How can a binder cover a site that mixes greasy side chains with charged ones? The target, a DUF3310 domain-containing protein from Hyphomicrobiales, presents leucine, valine and methionine beside arginine and glutamate on a surface of helices and loops. Burying nonpolar groups is generally favorable, but polar groups stripped of water need new partners.

Target sequence: MSNLRRDLMFQVFLHVNRELTDFQRAMLKKIVGPDATPETIRDAVVRIGQQIKLLSDAGWKPNREPGDQVLKPNHYDRLPMEPTYFLVESGGYHWCIENAFKYLCRFPWKNGIEDLGKSSRNLLMYQAYVAGDPSWSR

Starting nanobody (VHH) sequence: QVQLQESGGGLVQPGGSLRLSCAASGSISSVLAVGWYRQAPGKQREPVAISHRDGVLLYAEPVKGRFTISRDNAQNKVYLQMNSLKPEDTAVYYCWLFQRKGSTSSWGQGTQVTVSS

Predicted starting complex, target first:
């Protein structure tokens, strides 16, 4: 809430990245938005799990196109403002939040449901971290 | 590589106004976004106002209603009208430009704005 620098940069990120779905936008807001709290992050974990089930039941597959895996991976060219640019310029996020953010942004164009699972796992690790669990990185 | 040069900074009393100008060496109509950041002493540089290519304008909460970003695409200039200035607006103001390809940004050298009695 008190980080006005991050708030505007996040609004820009959402606005310029028109290809983000309503689901992606909603989850990103819960983990890094101005109203993000431990409770909204817990809700994001729940909703990601629901989305995984929905997409799996539907047989949904990511739209992955071949590209230069080293220099210009296809999934990074889909978003005009790359998640890495936003995260570096904003700064100050926990590593688990940063990973969850990146996986949420890329899942439709890279590893699909697997990326959603990785996002949820990182949010759970973050919650264990803030709760003082000494095994949080597991 | 677009070069950016700011002007129009200065010393102003609280409640006063200033208009910043940024001259770009290349086209601003085709880039994804242009805008203004500011950096106060001992603080991180922060975004202030952004003008997207599609015409949408975005403002940081502390400046909403007081600052207005605008642009002149024909002259490749970006402006920031700053009204009702407060001491907390004291900073170096930087022009910023963002290009889709490679998520590339360009920065000006900055112009000082000081709001003080």
């Amino acid at each position: 809430m008190s980080n006005l620098r991050r708030d505007l940069m996040f609004q820009v990120f959402l606005h310029v990245n028109r290809e983000l779905t309503d689901f992606q936008r909603a989850m990103l807001k819960k983990i890094v938005g101005p109203d993000a709290t431990p409770e909204t992050i817990r809700d994001a974990v729940v909703r990601i799990g629901q989305q995984i089930k929905l997409l799996s039941d539907a047989g949904w597959k990511p739209n992955r196109e071949p590209g230069d895996q080293v220099l210009k991976p296809n999934h990074y060219d889909r978003l005009p403002m790359e998640p890495t640019y936003f995260l570096v310029e904003s700064g100050g996020y926990h590593w688990c939040i940063e990973n969850a953010f990146k996986y949420l942004c890329r899942f439709p164009w890279k590893n699909g449901i697997e990326d959603l699972g990785k996002s949820s796992r990182n949010l759970l690790m973050y919650q264990a971290y803030v709760a003082g669990d000494p095994s949080w990185s597991r | 590589q677009v070069q950016l040069q700011e002007s129009g900074g200065g010393l102003v009393q609280p409640g006063g106004s200033l208009r910043l100008s940024c001259a770009a060496s290349g086209s601003i109509s085709s880039v994804l976004a242009v805008g203004w950041y500011r950096q106060a002493p001992g603080k991180q540089r922060e975004p202030v106002a952004i003008s997207h290519r599609d015409g949408v304008l975005l403002y940081a909460e502390p400046v909403k209603g007081r600052f207005t970003i605008s642009r002149d695409n024909a002259q490749n200039k970006v402006y920031l009208q700053m009204n009702s200035l407060k001491p907390e607006d004291t900073a170096v103001y930087y022009c910023w430009l963002f290009q889709r390809k490679g998520s590339t940004s360009s920065w000006g050298q900055g112009t000082q704005v000081t709001v003080s009695s």

Every structure and outcome here is a computed prediction, untested by experiment. Numbering runs sequentially along each chain, with no antibody scheme, and residues belong to the binder unless marked as the target's. Each candidate is made from, and compared with, the best design so far.

## S103N

Q: What does S103N, from hydroxyl to amide in CDR3, do?

A: It is predicted to strengthen binding and is kept. Like serine, asparagine hydrogen-bonds to the backbone of target P80 and E82. Positions 103 and 105 stop packing against target Y85, while framework Y37 gains a hydrogen bond to target E89, so the benefit may be indirect.

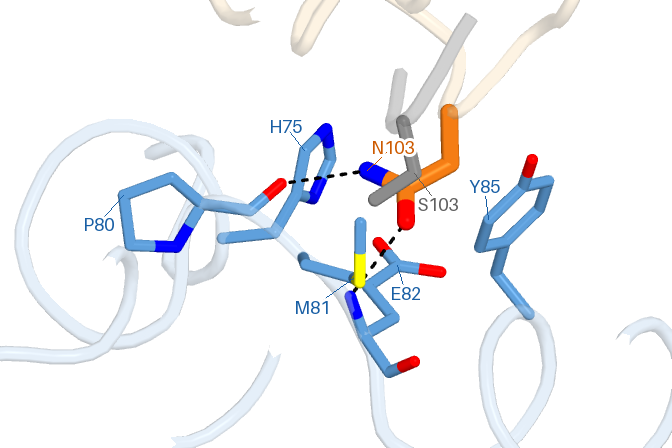
S103N near target P80, E82 and Y85, with the old side chain gray, the new one orange and target residues blue. Here and below, any dashes link polar atoms that lie close in one sampled model; only those that persist from model to model count as bonds in the text.

## F98K

Q: How does F98K, which puts a charge in CDR3, fare?

A: Predicted affinity decreases sharply. F98 rests against target M81 and Y85, whereas the lysine candidate cannot be placed reliably. These neighbors probably suit a nonpolar ring and offer a charge little compensation.

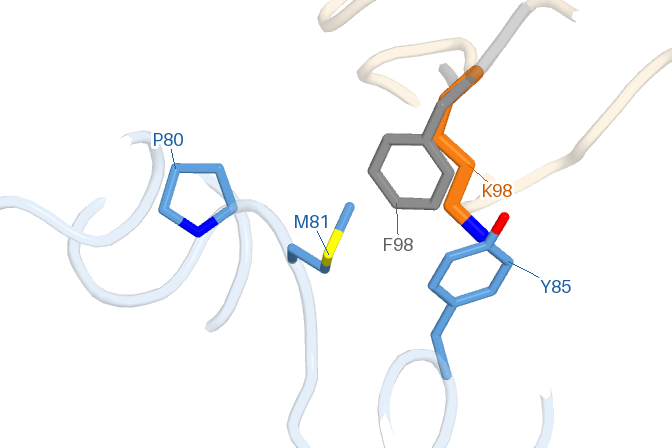
F98K laid onto the earlier pose, with target P80, M81 and Y85.

## I50K and V56H

Q: What follows from combining I50K and V56H in CDR2?

A: The pair is expected to hurt greatly. I50 touches target L8 and V12, and V56 meets target H15; with both mutated, no dependable pose emerges. Added polarity may spoil this packing, but neither mutation can be singled out.

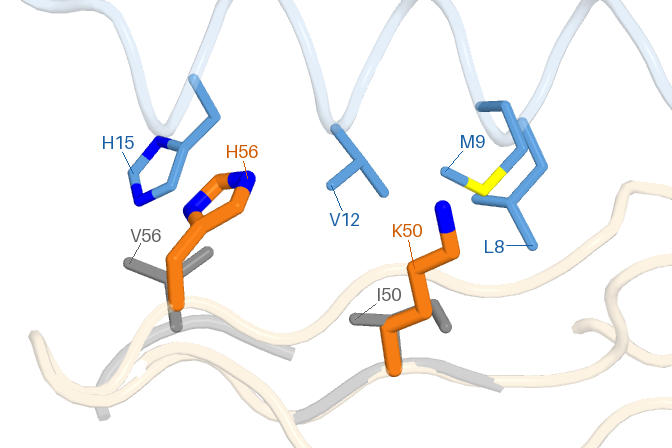
I50K and V56H laid onto the earlier pose, with target L8, V12 and H15.

## L58W

Q: What happens when L58W enlarges a CDR2 side chain?

A: It is predicted to weaken binding. Leucine lies against target Q11 and V12, while tryptophan meets target H15 in a different binding pose. The indole may be too bulky for the original arrangement.

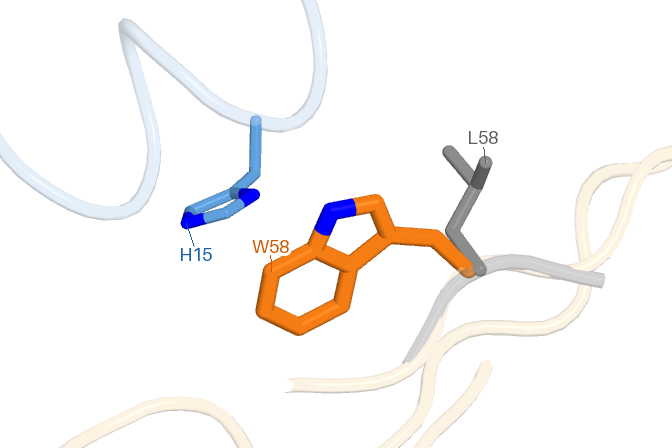
L58W beside target H15, with the old binder laid onto the new pose.

## L32G and D54N

Q: How do L32G in CDR1 and D54N in CDR2 perform together?

A: They are predicted to destabilize the complex severely, and the pose becomes uncertain. Beforehand, L32 contacts target V16 and P80, while D54 hydrogen-bonds to target H15 and forms a salt bridge with target R18. Losing the nonpolar side chain, the charge or both could be responsible.

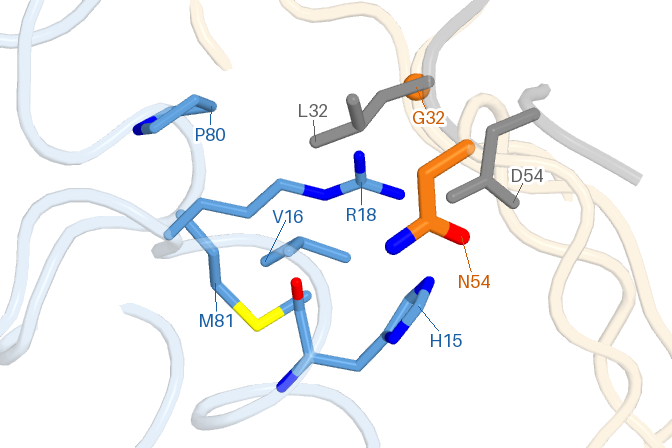
L32G and D54N laid onto the earlier pose, with target H15, V16, R18 and P80.

## S105L

Q: What is the effect of S105L, which adds nonpolar bulk to CDR3?

A: The candidate is far inferior by the score. Serine hydrogen-bonds to target Y85; leucine bonds to it through the backbone and reaches target M9 and V12. The pose shifts, bringing new framework contacts with target L4, D7 and L8. However, Y37 loses its bond to target E89, and R45 and P47 let go of target R5. Those losses apparently outweigh the gains.

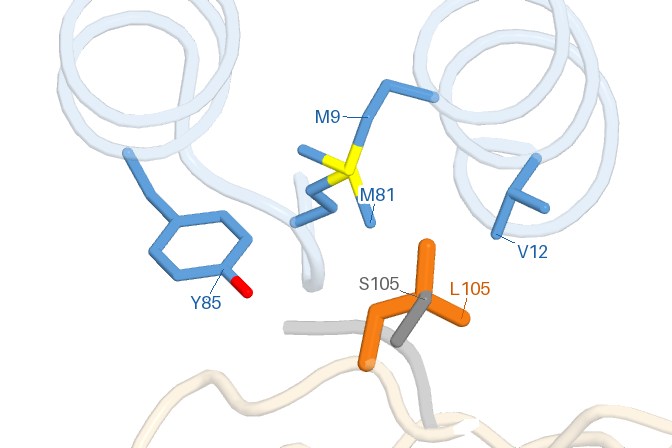
S105L with target M9, V12 and Y85, the old binder laid onto the new pose.

## I50R

Q: How does CDR2 respond to I50R alone?

A: Predicted affinity decreases steeply. Isoleucine's packing against target L8 and V12 gives way to an uncertain pose. As the earlier candidate containing I50K also suggests, this greasy stretch of helix seems a poor home for positive charge.

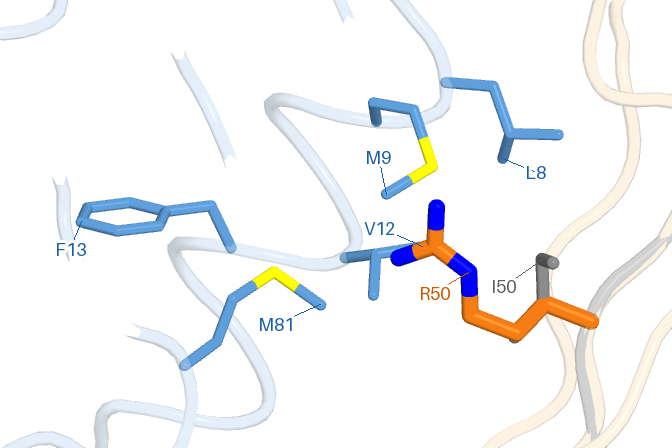
I50R laid onto the earlier pose, with target L8, M9 and V12.

## F98T

Q: What does F98T, a small, neutral replacement in CDR3, do?

A: It is predicted to weaken binding greatly, leaving no trustworthy pose. Threonine is probably too short to replace the ring against target M81 and Y85. Since lysine also fares badly, loss of the ring is the simplest shared explanation.

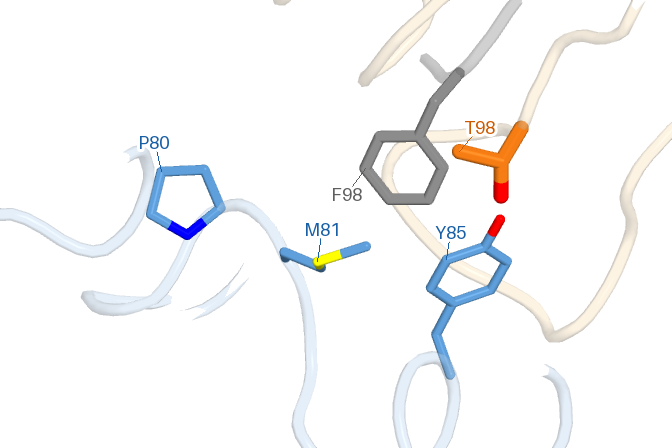
F98T with target P80, M81 and Y85.

## L57S

Q: What comes of L57S, which makes a CDR2 residue smaller and polar?

A: It is expected to help, and joins S103N in the best design so far. Neither leucine nor serine touches the target consistently, so the contacts do not explain the gain.

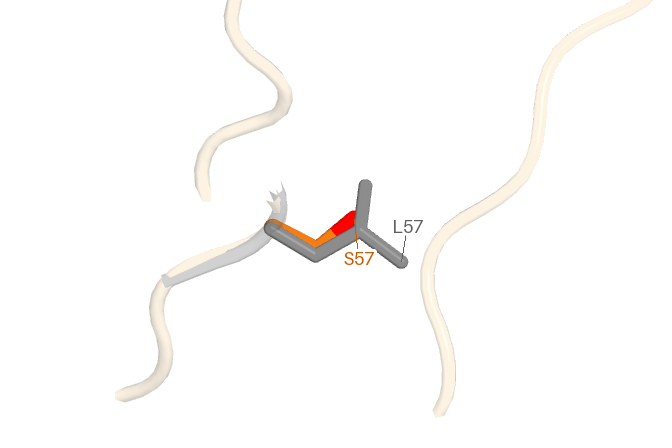
L57S, with no target residue close enough to be drawn.

## H52Q

Q: How does H52Q, from ring to amide in CDR2, compare?

A: It is predicted to destabilize the complex markedly. Histidine lies against target H15 and V16, while glutamine keeps only the H15 contact. A flat, rigid ring may cover this part of the helix better than a flexible chain.

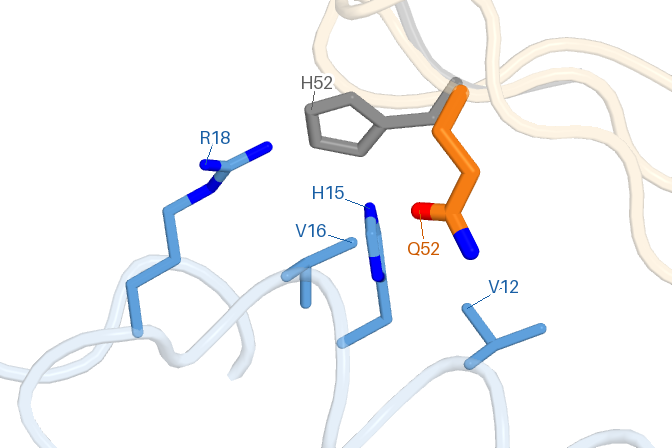
H52Q with target V12, H15, V16 and R18.

## K101R

Q: What does K101R, which preserves a positive charge in CDR3, change?

A: Predicted affinity is about the same, and the candidate is set aside. Neither side chain holds a steady contact with the target, which fits the outcome.

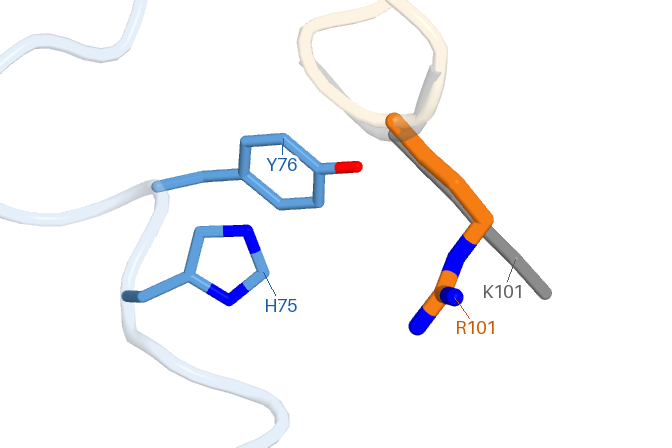
K101R with target H75 and Y76.

## A33L and K101R

Q: What if A33L in CDR1 accompanies K101R?

A: Predicted affinity increases, and both mutations are carried forward. Alanine has no lasting target contact, but leucine reaches target V12 and V16, although L32 loses touch with target P80. R101 still has no steady partner. Because K101R alone makes little difference, the new nonpolar packing of L33 is the likely cause.

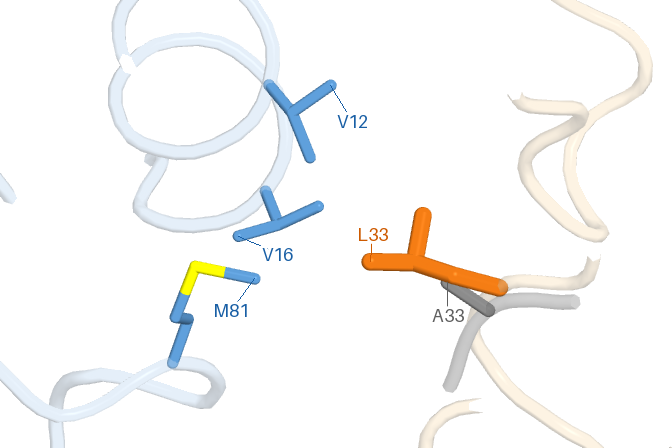
A33L with target V12, V16 and M81.

## I50F

Q: How does I50F, an aromatic replacement in CDR2, fare?

A: It is inferior by the score. Phenylalanine retains isoleucine's contacts with target L8 and V12 and adds target M9, but the hydrogen bond from Y37 to target E89 disappears. The ring may disturb the fit, suggesting that shape matters here as well as hydrophobicity.

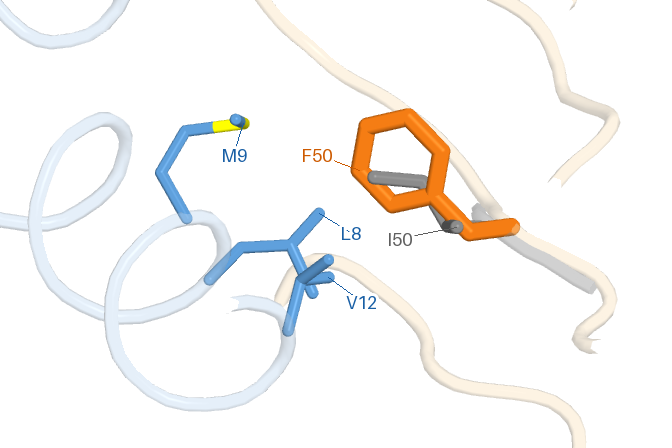
I50F with target L8, M9 and V12.

## D54N

Q: What does D54N in CDR2 do by itself?

A: It is predicted to weaken binding. Asparagine preserves the hydrogen bond to target H15 but loses the salt bridge with target R18, pointing to a role for the charge. The larger loss when paired with L32G suggests that glycine adds its own penalty, though the background designs differ.

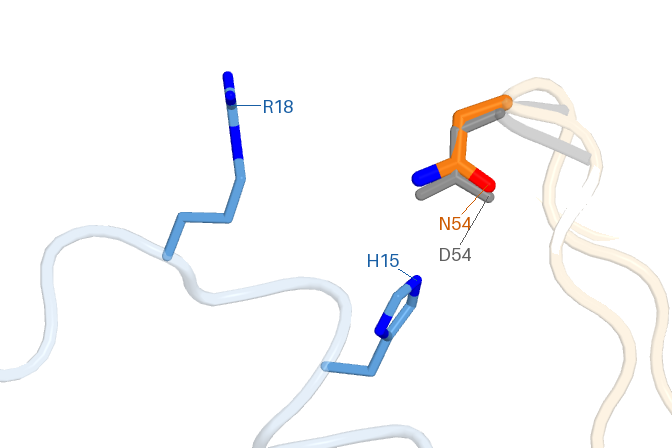
D54N with target H15 and R18.

## Y59F

Q: What happens when Y59F removes a hydroxyl from CDR2?

A: The candidate is about level by the score, so Y59 stays. Either ring only grazes target L8, and the hydroxyl appears to contribute little.

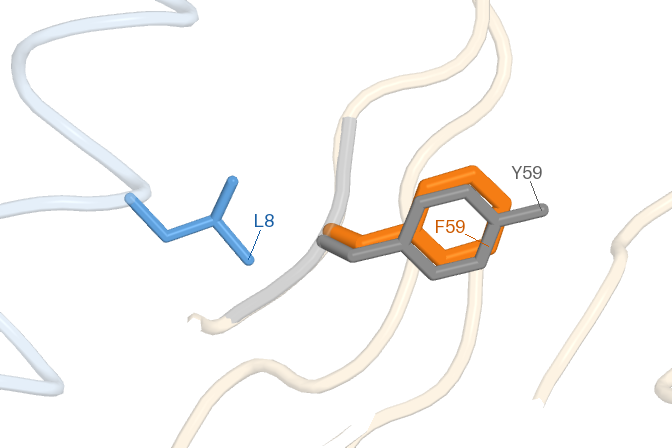
Y59F with target L8.

## N103Q

Q: What does N103Q, which lengthens the CDR3 amide, do?

A: Predicted affinity is essentially unchanged, and N103 is retained. Both amides hydrogen-bond to the backbone of target P80 and E82 and rest against the latter. L32 regains contact with target P80, without evident benefit.

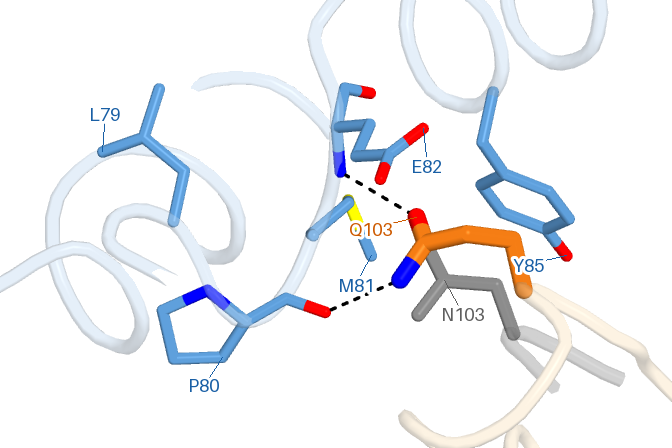
N103Q with target P80, E82 and Y85.

## What this target wants

The best design overall carries A33L, L57S, K101R and S103N. It is far superior to the start by the score, and its interface is predicted with confidence.

Final sequence: QVQLQESGGGLVQPGGSLRLSCAASGSISSVLLVGWYRQAPGKQREPVAISHRDGVSLYAEPVKGRFTISRDNAQNKVYLQMNSLKPEDTAVYYCWLFQRRGNTSSWGQGTQVTVSS

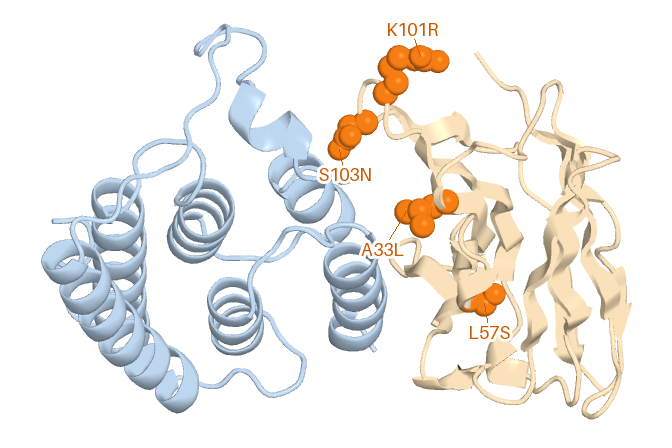
The final complex, with the target pale blue, the binder pale orange and side chains that differ from the start as orange spheres.

Along the target helix bearing L8, V12, H15 and V16, the predictions favor branched nonpolar side chains at L33, I50 and L58, plus the ring of H52. They also favor an aromatic F98 against target M81 and Y85.

For polar partners, they favor a negative D54 opposite target R18, an amide at 103 for the backbone of target P80 and E82, and a small S105 beside target Y85. The modelled interface also includes hydrogen bonds from Y37 to target E89, Q44 and R45 to target R5, W96 to target Y85, and R100 to the backbone of target D77, though no candidate mutates these positions.

The predictions argue against positive charge at 50 or 98, removing the rings at 52 or 98, neutralizing 54, and adding bulk at 50, 58 or 105. Extra nonpolar surface appears useful where it reaches the target while preserving the pose and its hydrogen bonds.